Substitutions in a nanobody directed at a DUF4178 domain-containing protein

A protein surface that mixes acidic side chains with aromatic rings and exposed backbone poses a chemical problem: a binder must cover the nonpolar patches while compensating the polar groups that it separates from water. The site examined here, on a DUF4178 domain-containing protein from Streptosporangiaceae, was of this kind. All structures and outcomes described were computed, and none was measured experimentally.

Target sequence: MVGKRLIQVRRAFYEFEGTVERDEGLIELSFSDGVSVRFDVGADGESLATREGPWVDPFAPPHSIENEEYIRTHGKYSAFDVSVEDPYREMIGREVSGVHSVIEQMGHKCSGIVIEFGDLRLLIEVVADGLYVSYSGA

Starting nanobody (VHH): EVQLVESGGGLVQTGDSLRLSCAASGSILSSHTVAWFRQAPGKQRELVARVIRRGSTNYADFAKVRFTISRDTAKQTVYLQMSSLRPEDTAVYYCAVEWWAEFYWGQGTQVTVSS

Structure prediction before any mutation:
């Protein structure tokens, strides 16, 4: 990730009947070289899980298109491009200058990650079965 | 991969109660959004009830009074308690968990309600 230039940020926020809950959800970072990295709550509800590749289809295999269409009309996490929103707007076009794991429980579980963009820091962490994103910087 | 196993379906009479169970290995059912869906013959799959990761529940209108979703974190099991069953509740009932903003499905359990 270090040296890659950020070009897009998407979040997955819970949406039901036109209401969007923006307090937690998956984050996807996309870089100018075509690489994307996603972060979510691990299967255990405590660790940070990481995947490469973009979030391309809420009808992800092995499920049918019918299932996804039905679920979308009755609520689920949906993708939102947040690149133009604070704090992400200030990070677009910057290169990653550092990456640091957050380790819990005597070093047994990675519960988060800090991604540095110069003097800006993005904290991605698992708390209480949710994925939360916060920032700090100049 | 996530593997979900539904159980508890069967043939019952109008007015009966039935409890469906959904099991998975690990802690995924206690830490993630879990839902029950149903699909009647010739119809689209529809939400019945959902427990959102972090604890809120939602019910479809037809289920609000008669059905209850619950979790047992010690058993890593999610239940659908169905009461006052009607012939129109006849369907295959599916358990699903949401992870990576995607749904992972069980194979389903048949519920048939005779008049």
């Amino acid at each position: 990730m270090v040296g890659k230039r950020l070009i897009q940020v998407r979040r997955a926020f819970y949406e039901f009947e036109g209401t969007v809950e923006r307090d937690e959800g998956l984050i996807e970072l996309s870089f100018s070289d075509g690489v994307s990295v996603r972060f979510d709550v691990g299967a255990d509800g405590e660790s940070l899980a990481t995947r490469e590749g973009p979030w391309v289809d809420p009808f992800a295999p092995p499920h049918s298109i019918e299932n996804e269409e039905y679920i979308r009309t009755h609520g689920k996490y949906s993708a939102f491009d947040v690149s133009v929103e604070d704090p992400y707007r200030e990070m677009i076009g910057r290169e990653v200058s550092g990456v640091h794991s957050v380790i819990e429980q005597m070093g047994h579980k990675c519960s988060g990650i800090v991604i540095e963009f110069g003097d800006l820091r993005l904290l991605i962490e698992v708390v209480a079965d949710g994925l939360y994103v916060s920032y700090s910087g100049a | 991969e996530v593997q979900l196993v539904e159980s508890g379906g069967g043939l019952v009479q109008t007015g009966d109660s039935l409890r469906l169970s959904c099991a998975a290995s690990g802690s995924i059912l206690s830490s993630h959004t879990v839902a029950w869906f149903r699909q009647a013959p010739g119809k689209q799959r529809e939400l019945v009830a959902r427990v959102i990761r972090r604890g809120s529940t939602n019910y479809a209108d037809f289920a609000k009074v008669r059905f209850t979703i619950s979790r047992d974190t010690a058993k890593q099991t999610v239940y659908l308690q169905m009461s006052s069953l009607r012939p129109e509740d006849t369907a295959v009932y599916y358990c699903a968990v949401e992870w990576w903003a995607e749904f992972y499905w069980g194979q389903g359990t048949q519920v048939t309600v005779s008049s």

Residues were numbered sequentially along each chain, without an antibody numbering scheme. All substitutions were in the binder, and the starting nanobody served as the first lead.

The first variant combined I28→M + T33→S in CDR1 with R53→Y in CDR2. I28 had grazed target A43, and T33 target Y77. R53 had formed salt bridges with target E24 and D40, packed against V41, and hydrogen-bonded to Y77 and the D129 backbone. This variant was predicted to bind more avidly than the starting design and became the current lead. The pose shifted: M28 packed against target A43, S33 lay lightly against E24 and Y77, and Y53 had no steady partner. Binder L47 gained packing on target F16 and a backbone hydrogen bond with T73, while CDR1 rearranged its hydrogen bonds. The new pose may have outweighed the lost salt bridges, but no single substitution could be credited.

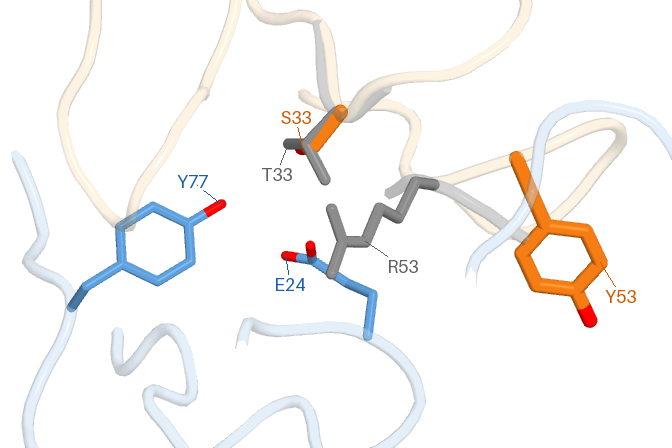
R53→Y and T33→S near target E24 and Y77, with old side chains in gray, new ones in orange and target residues in blue. Dashes in these pictures mark polar contacts in a single prediction; the discussion ignores those that don't recur across predictions.

S27→I replaced a CDR1 serine that hydrogen-bonded to the backbone of target D44. Predicted affinity decreased sharply, and the model could not place the variant reliably. Isoleucine lacks a hydroxyl, so this lead may have depended on that bond.

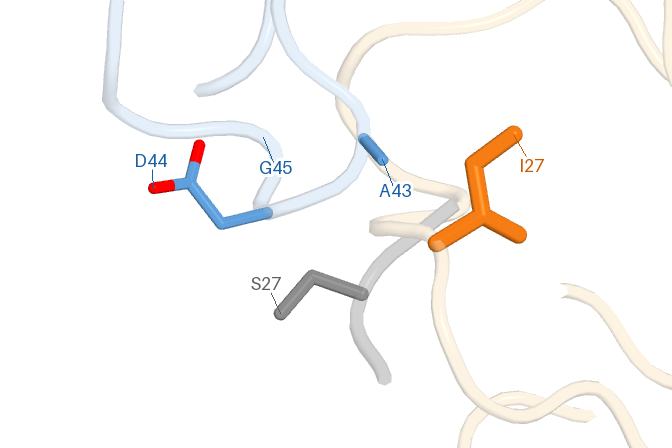
S27→I beside target A43, D44 and G45.

E98→T + A101→S altered CDR3. E98 had packed against target Y77, close to the like charges of E24 and D40, and A101 against target W55 and Y77. Compared with the current lead, the pair produced much looser modelled binding, with no dependable pose. A hydroxyl between aromatic rings or a branched residue at 98 might have been unfavorable, but the effects were not separated.

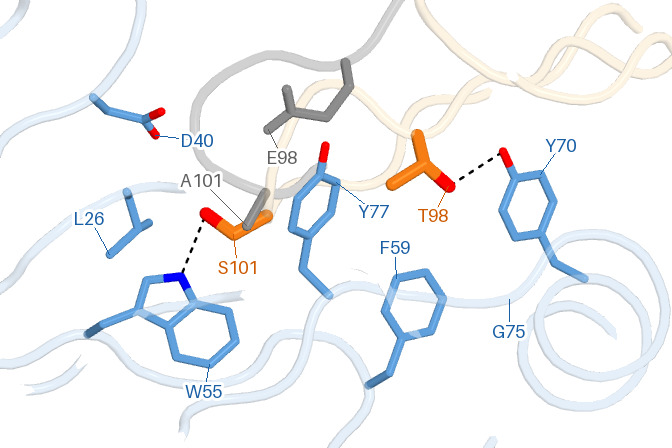
E98→T and A101→S among target residues including D40, W55 and Y77.

S30→G + S31→F + I52→F spanned CDR1 and CDR2. S30 had brushed target D129, S31 had packed on it, and I52 had rested against target E21, D23 and E24. The computed outcome for target engagement was a large loss. G30 made no steady contact, F31 lay against target D44 and G45, and F52 against Y14, E21 and E24. Hydrogen bonds from binder S27 and H32 to the target backbone disappeared, suggesting that the combination disturbed CDR1.

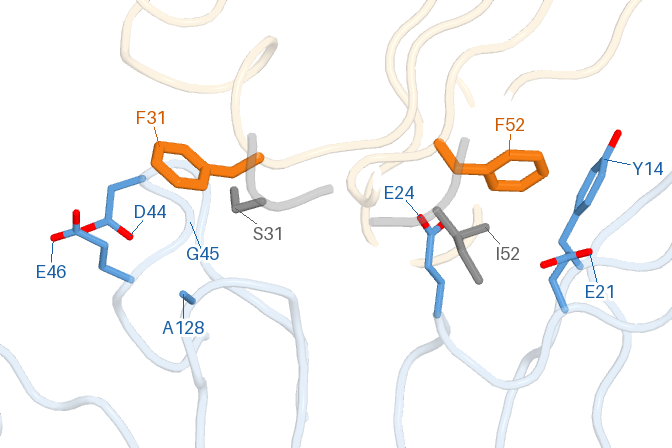
I52→F and S31→F with target residues including Y14, E21, E24, D44 and G45.

In S27→G + R50→K + F103→H, the serine bonded to target D44 was replaced along with two residues near target Y14. R50 in CDR2 had packed on that ring, formed a salt bridge with E24 and hydrogen-bonded to Y77, while F103 in CDR3 had packed against both tyrosines. Built from the current lead, this variant was predicted to be by far the weaker binder. K50 paired with target E21 instead, H103 only skimmed the tyrosines, and G27 scarcely reached A43. Any of these changes could have contributed.

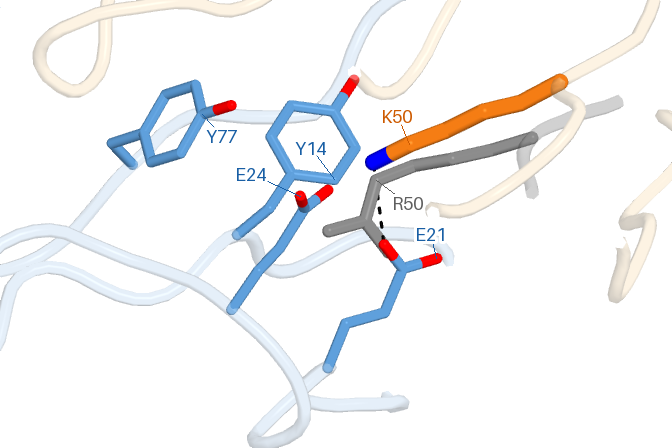
R50→K with target Y14, E21, E24 and Y77.

I52→D changed the CDR2 residue lying against target E21, D23 and E24. The variant was expected to bind far less avidly than the current lead, and its placement was uncertain. A carboxylate facing these acidic residues would probably have been repelled.

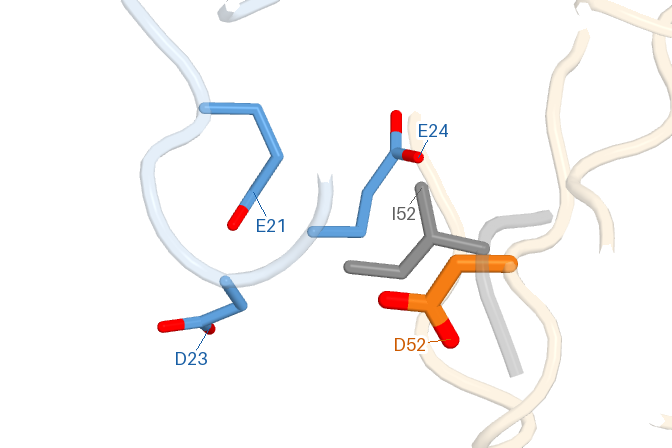
I52→D beside target E21, D23 and E24.

S33→N replaced a CDR1 residue in only marginal contact with target E24 and Y77. Computed affinity fell steeply, and no convincing complex emerged. The serine's sparse contacts did not explain this, although space for a larger polar group may have been limited.

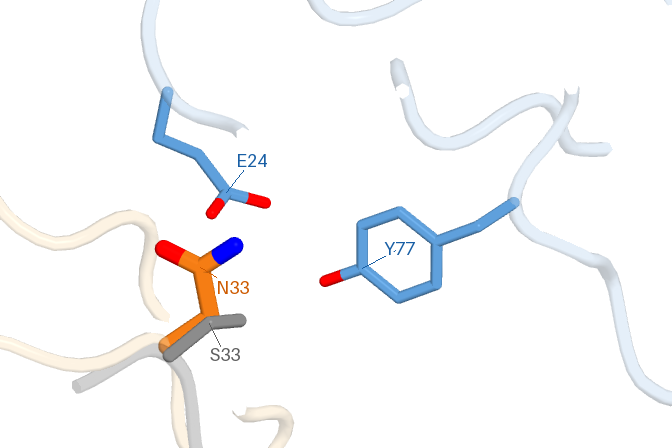
S33→N near target E24 and Y77.

S27→Y + N58→L removed the hydroxyl bonded to target D44 and a CDR2 amide that just reached target E21. The combination gave much looser predicted binding than the current lead. Y27 only grazed target A43, and L58 packed on F16. Binder M28 gained contacts with target A43 and D44, but binder H32 and W100 lost hydrogen bonds to V41 and W55, respectively. Loss of the serine's bond was again a possible cause, though not isolated.

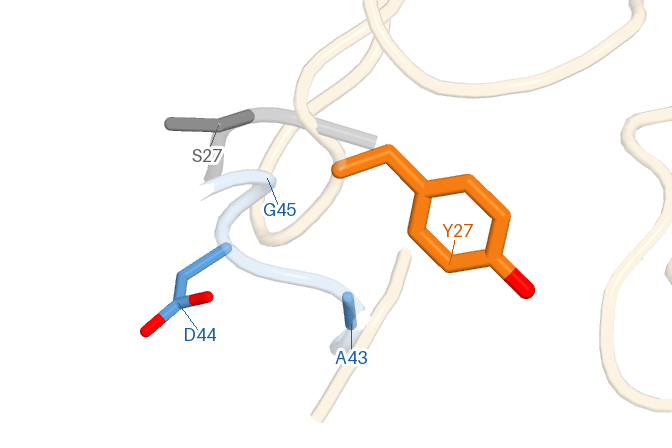
S27→Y beside target A43, D44 and G45.

Y59→F + E98→A paired a CDR2 residue at the fringe of target F16 with the CDR3 glutamate that lay on target Y77 near E24 and D40. The modelled outcome was an improvement, and both substitutions entered the current lead. F59 remained peripheral, while A98 kept the packing on Y77 without the charge. Binder S56 gained a hydrogen bond to target E21, and binder R50 lost its bond to Y77. Relief of repulsion was a plausible explanation, but Y59→F was not tested separately, and removing the same charge had not sufficed in E98→T + A101→S.

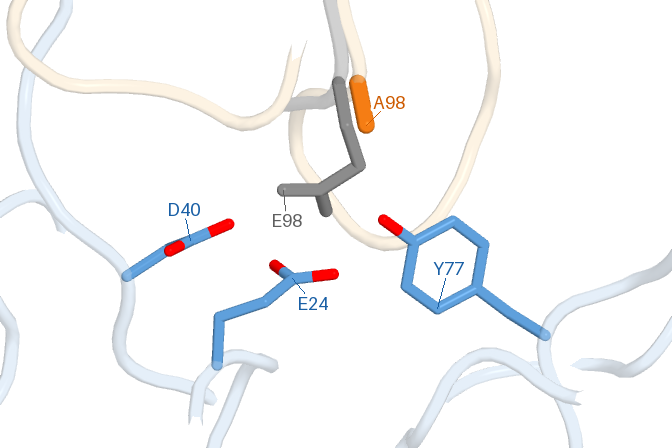
E98→A with target E24, D40 and Y77.

Y53→K replaced a CDR2 ring that by now packed against target E24, D129 and G130. This variant was predicted to be a weaker binder than the current lead. K53 made only glancing contact with D129, although binder Q44 and E46 gained packing on target Y70 and T73. Despite the acidic surroundings, a flexible cation apparently did not compensate for the ring's broad surface.

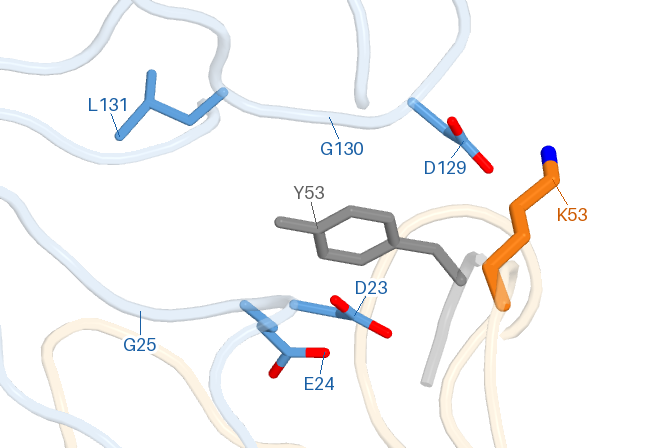
Y53→K near target residues including E24, D129 and G130.

S27→D was made where the serine now packed against target D44 without a hydrogen bond. The variant was modelled as binding less avidly than the current lead. D27 still rested on D44, and binder H32 and S33 gained hydrogen bonds to target G42 and E24, while binder S56 lost its bond to E21. The neighboring negative charges at 27 and target D44 may have outweighed the gains.

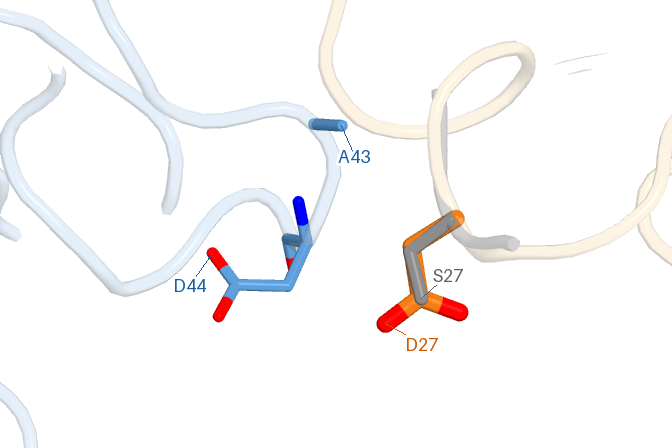
S27→D beside target A43 and D44.

R50→A + E102→Y replaced the arginine that packed on target Y14 and paired with E24, together with a CDR3 glutamate only lightly touching target Y77. Predicted affinity dropped greatly, and the pose could not be established. Loss of the arginine's contacts seemed the likelier cause, but an effect of the added tyrosine was not excluded.

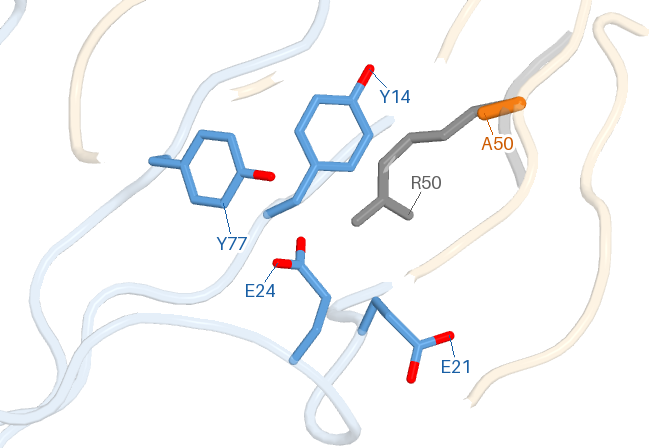
R50→A with target Y14, E21, E24 and Y77.

W100→L altered the CDR3 tryptophan that packed across target R38, F39, D40, A49, T50 and R51, with its backbone hydrogen-bonded to D40 and W55. This substitution alone produced far looser computed binding than the current lead, leaving no reliable pose. Leucine was probably too small to cover both strand segments as the indole had.

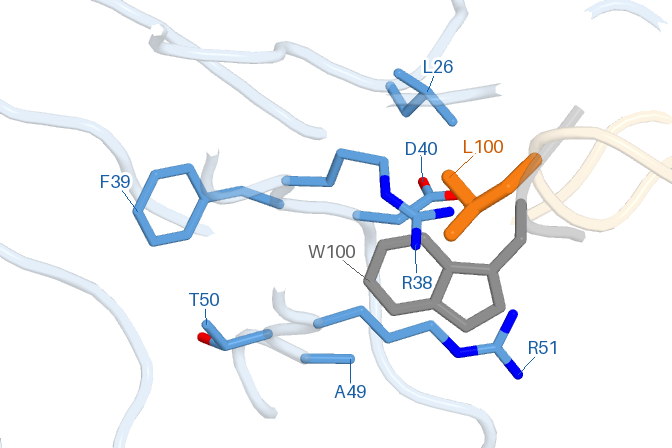
W100→L against target L26, R38 to D40 and A49 to R51.

S27→I was next made in the current lead, where the serine only packed on target D44. The predicted outcome was an improvement, and the substitution was carried forward. I27 packed against target A43, while binder M28 moved onto D44 and G45 and formed a backbone hydrogen bond with A43. Binder H32 lost its bond to target V41. The same substitution had been strongly disfavored earlier. With no serine hydrogen bond left to forfeit, nonpolar packing may now have been a net gain.

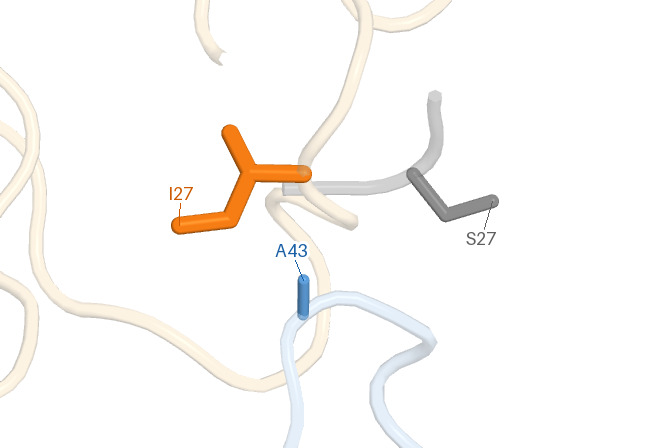
S27→I beside target A43.

S33→N was also made in this background, with the serine still at the margin of target E24 and Y77. The variant was predicted to be much the weaker binder. N33 packed against E24 and hydrogen-bonded to it, but binder I52 lost its packing there and binder R45 lost a hydrogen bond to target H74. The amide may have crowded its neighbors, consistent with the earlier result at this position.

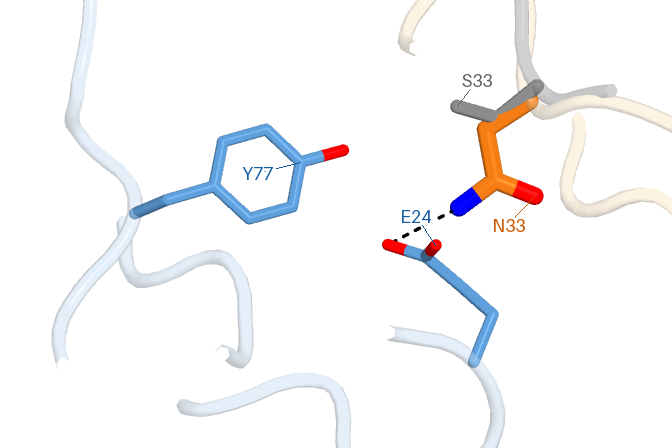
S33→N with target E24 and Y77.

M28→S + R54→K replaced the methionine lying along target A43 to G45 and a CDR2 arginine that packed on target Y132 and hydrogen-bonded to it and to the L131 backbone. The variant was expected to bind about as well as the current lead, which was retained. S28 preserved the backbone bond to target A43 and the packing on D44, K54 lay against target D23, and binder S31 gained a hydrogen bond to the A128 backbone. Both side chains appeared replaceable, although opposing effects could have cancelled.

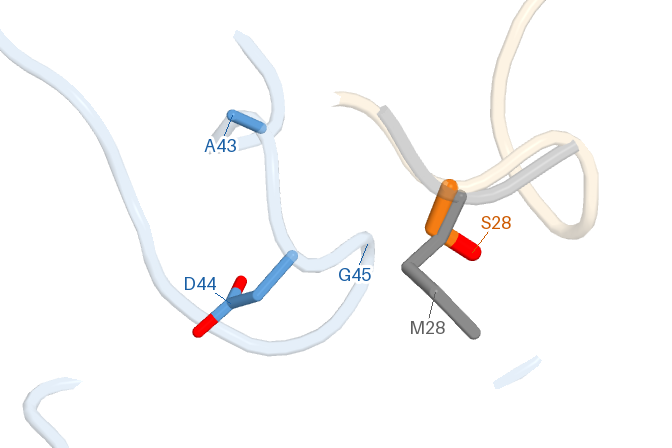
M28→S beside target A43, D44 and G45.

The best design overall carried S27→I + I28→M + T33→S + R53→Y + Y59→F + E98→A. It was predicted to bind far better than the starting nanobody, through a confidently modelled interface.

Final sequence: EVQLVESGGGLVQTGDSLRLSCAASGIMLSSHSVAWFRQAPGKQRELVARVIYRGSTNFADFAKVRFTISRDTAKQTVYLQMSSLRPEDTAVYYCAVAWWAEFYWGQGTQVTVSS

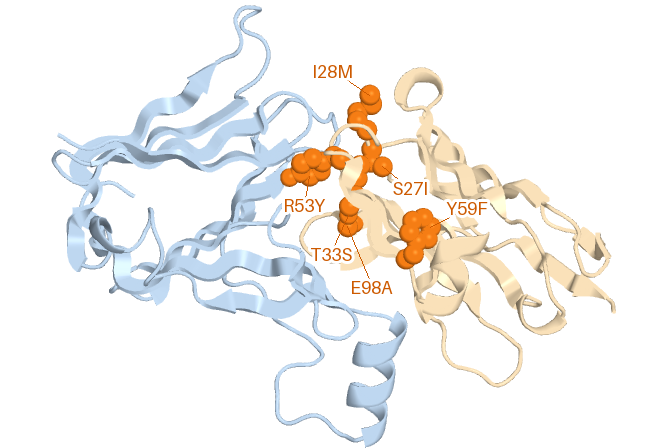
The final complex, with the target in pale blue, the binder in pale orange and side chains differing from the start as orange spheres.

Taken together, the predictions favored a large aromatic residue at binder position 100, spanning target R38 to D40 and A49 to R51, beside W99 on target V41 to A43. They favored tyrosine over lysine at 53 and isoleucine over aspartate at 52, both against the acidic patch around target E24. Arginine at 50 and phenylalanine at 103 on target Y14, and small nonpolar residues at 98 and 101 on Y77, belonged to the preferred design, although each was varied only in combination. Binder framework residues, including F37 and L47, covered target F16 and the helix bearing T73 and H74. Isoleucine suited position 27 against target A43, but only in a lead whose serine no longer made a hydrogen bond, while 28 and 54 tolerated joint replacement. The predictions argued against negative charge at 27 or 52, and probably at 98, against asparagine at 33 even when it added a hydrogen bond, and against shrinking W100 to leucine.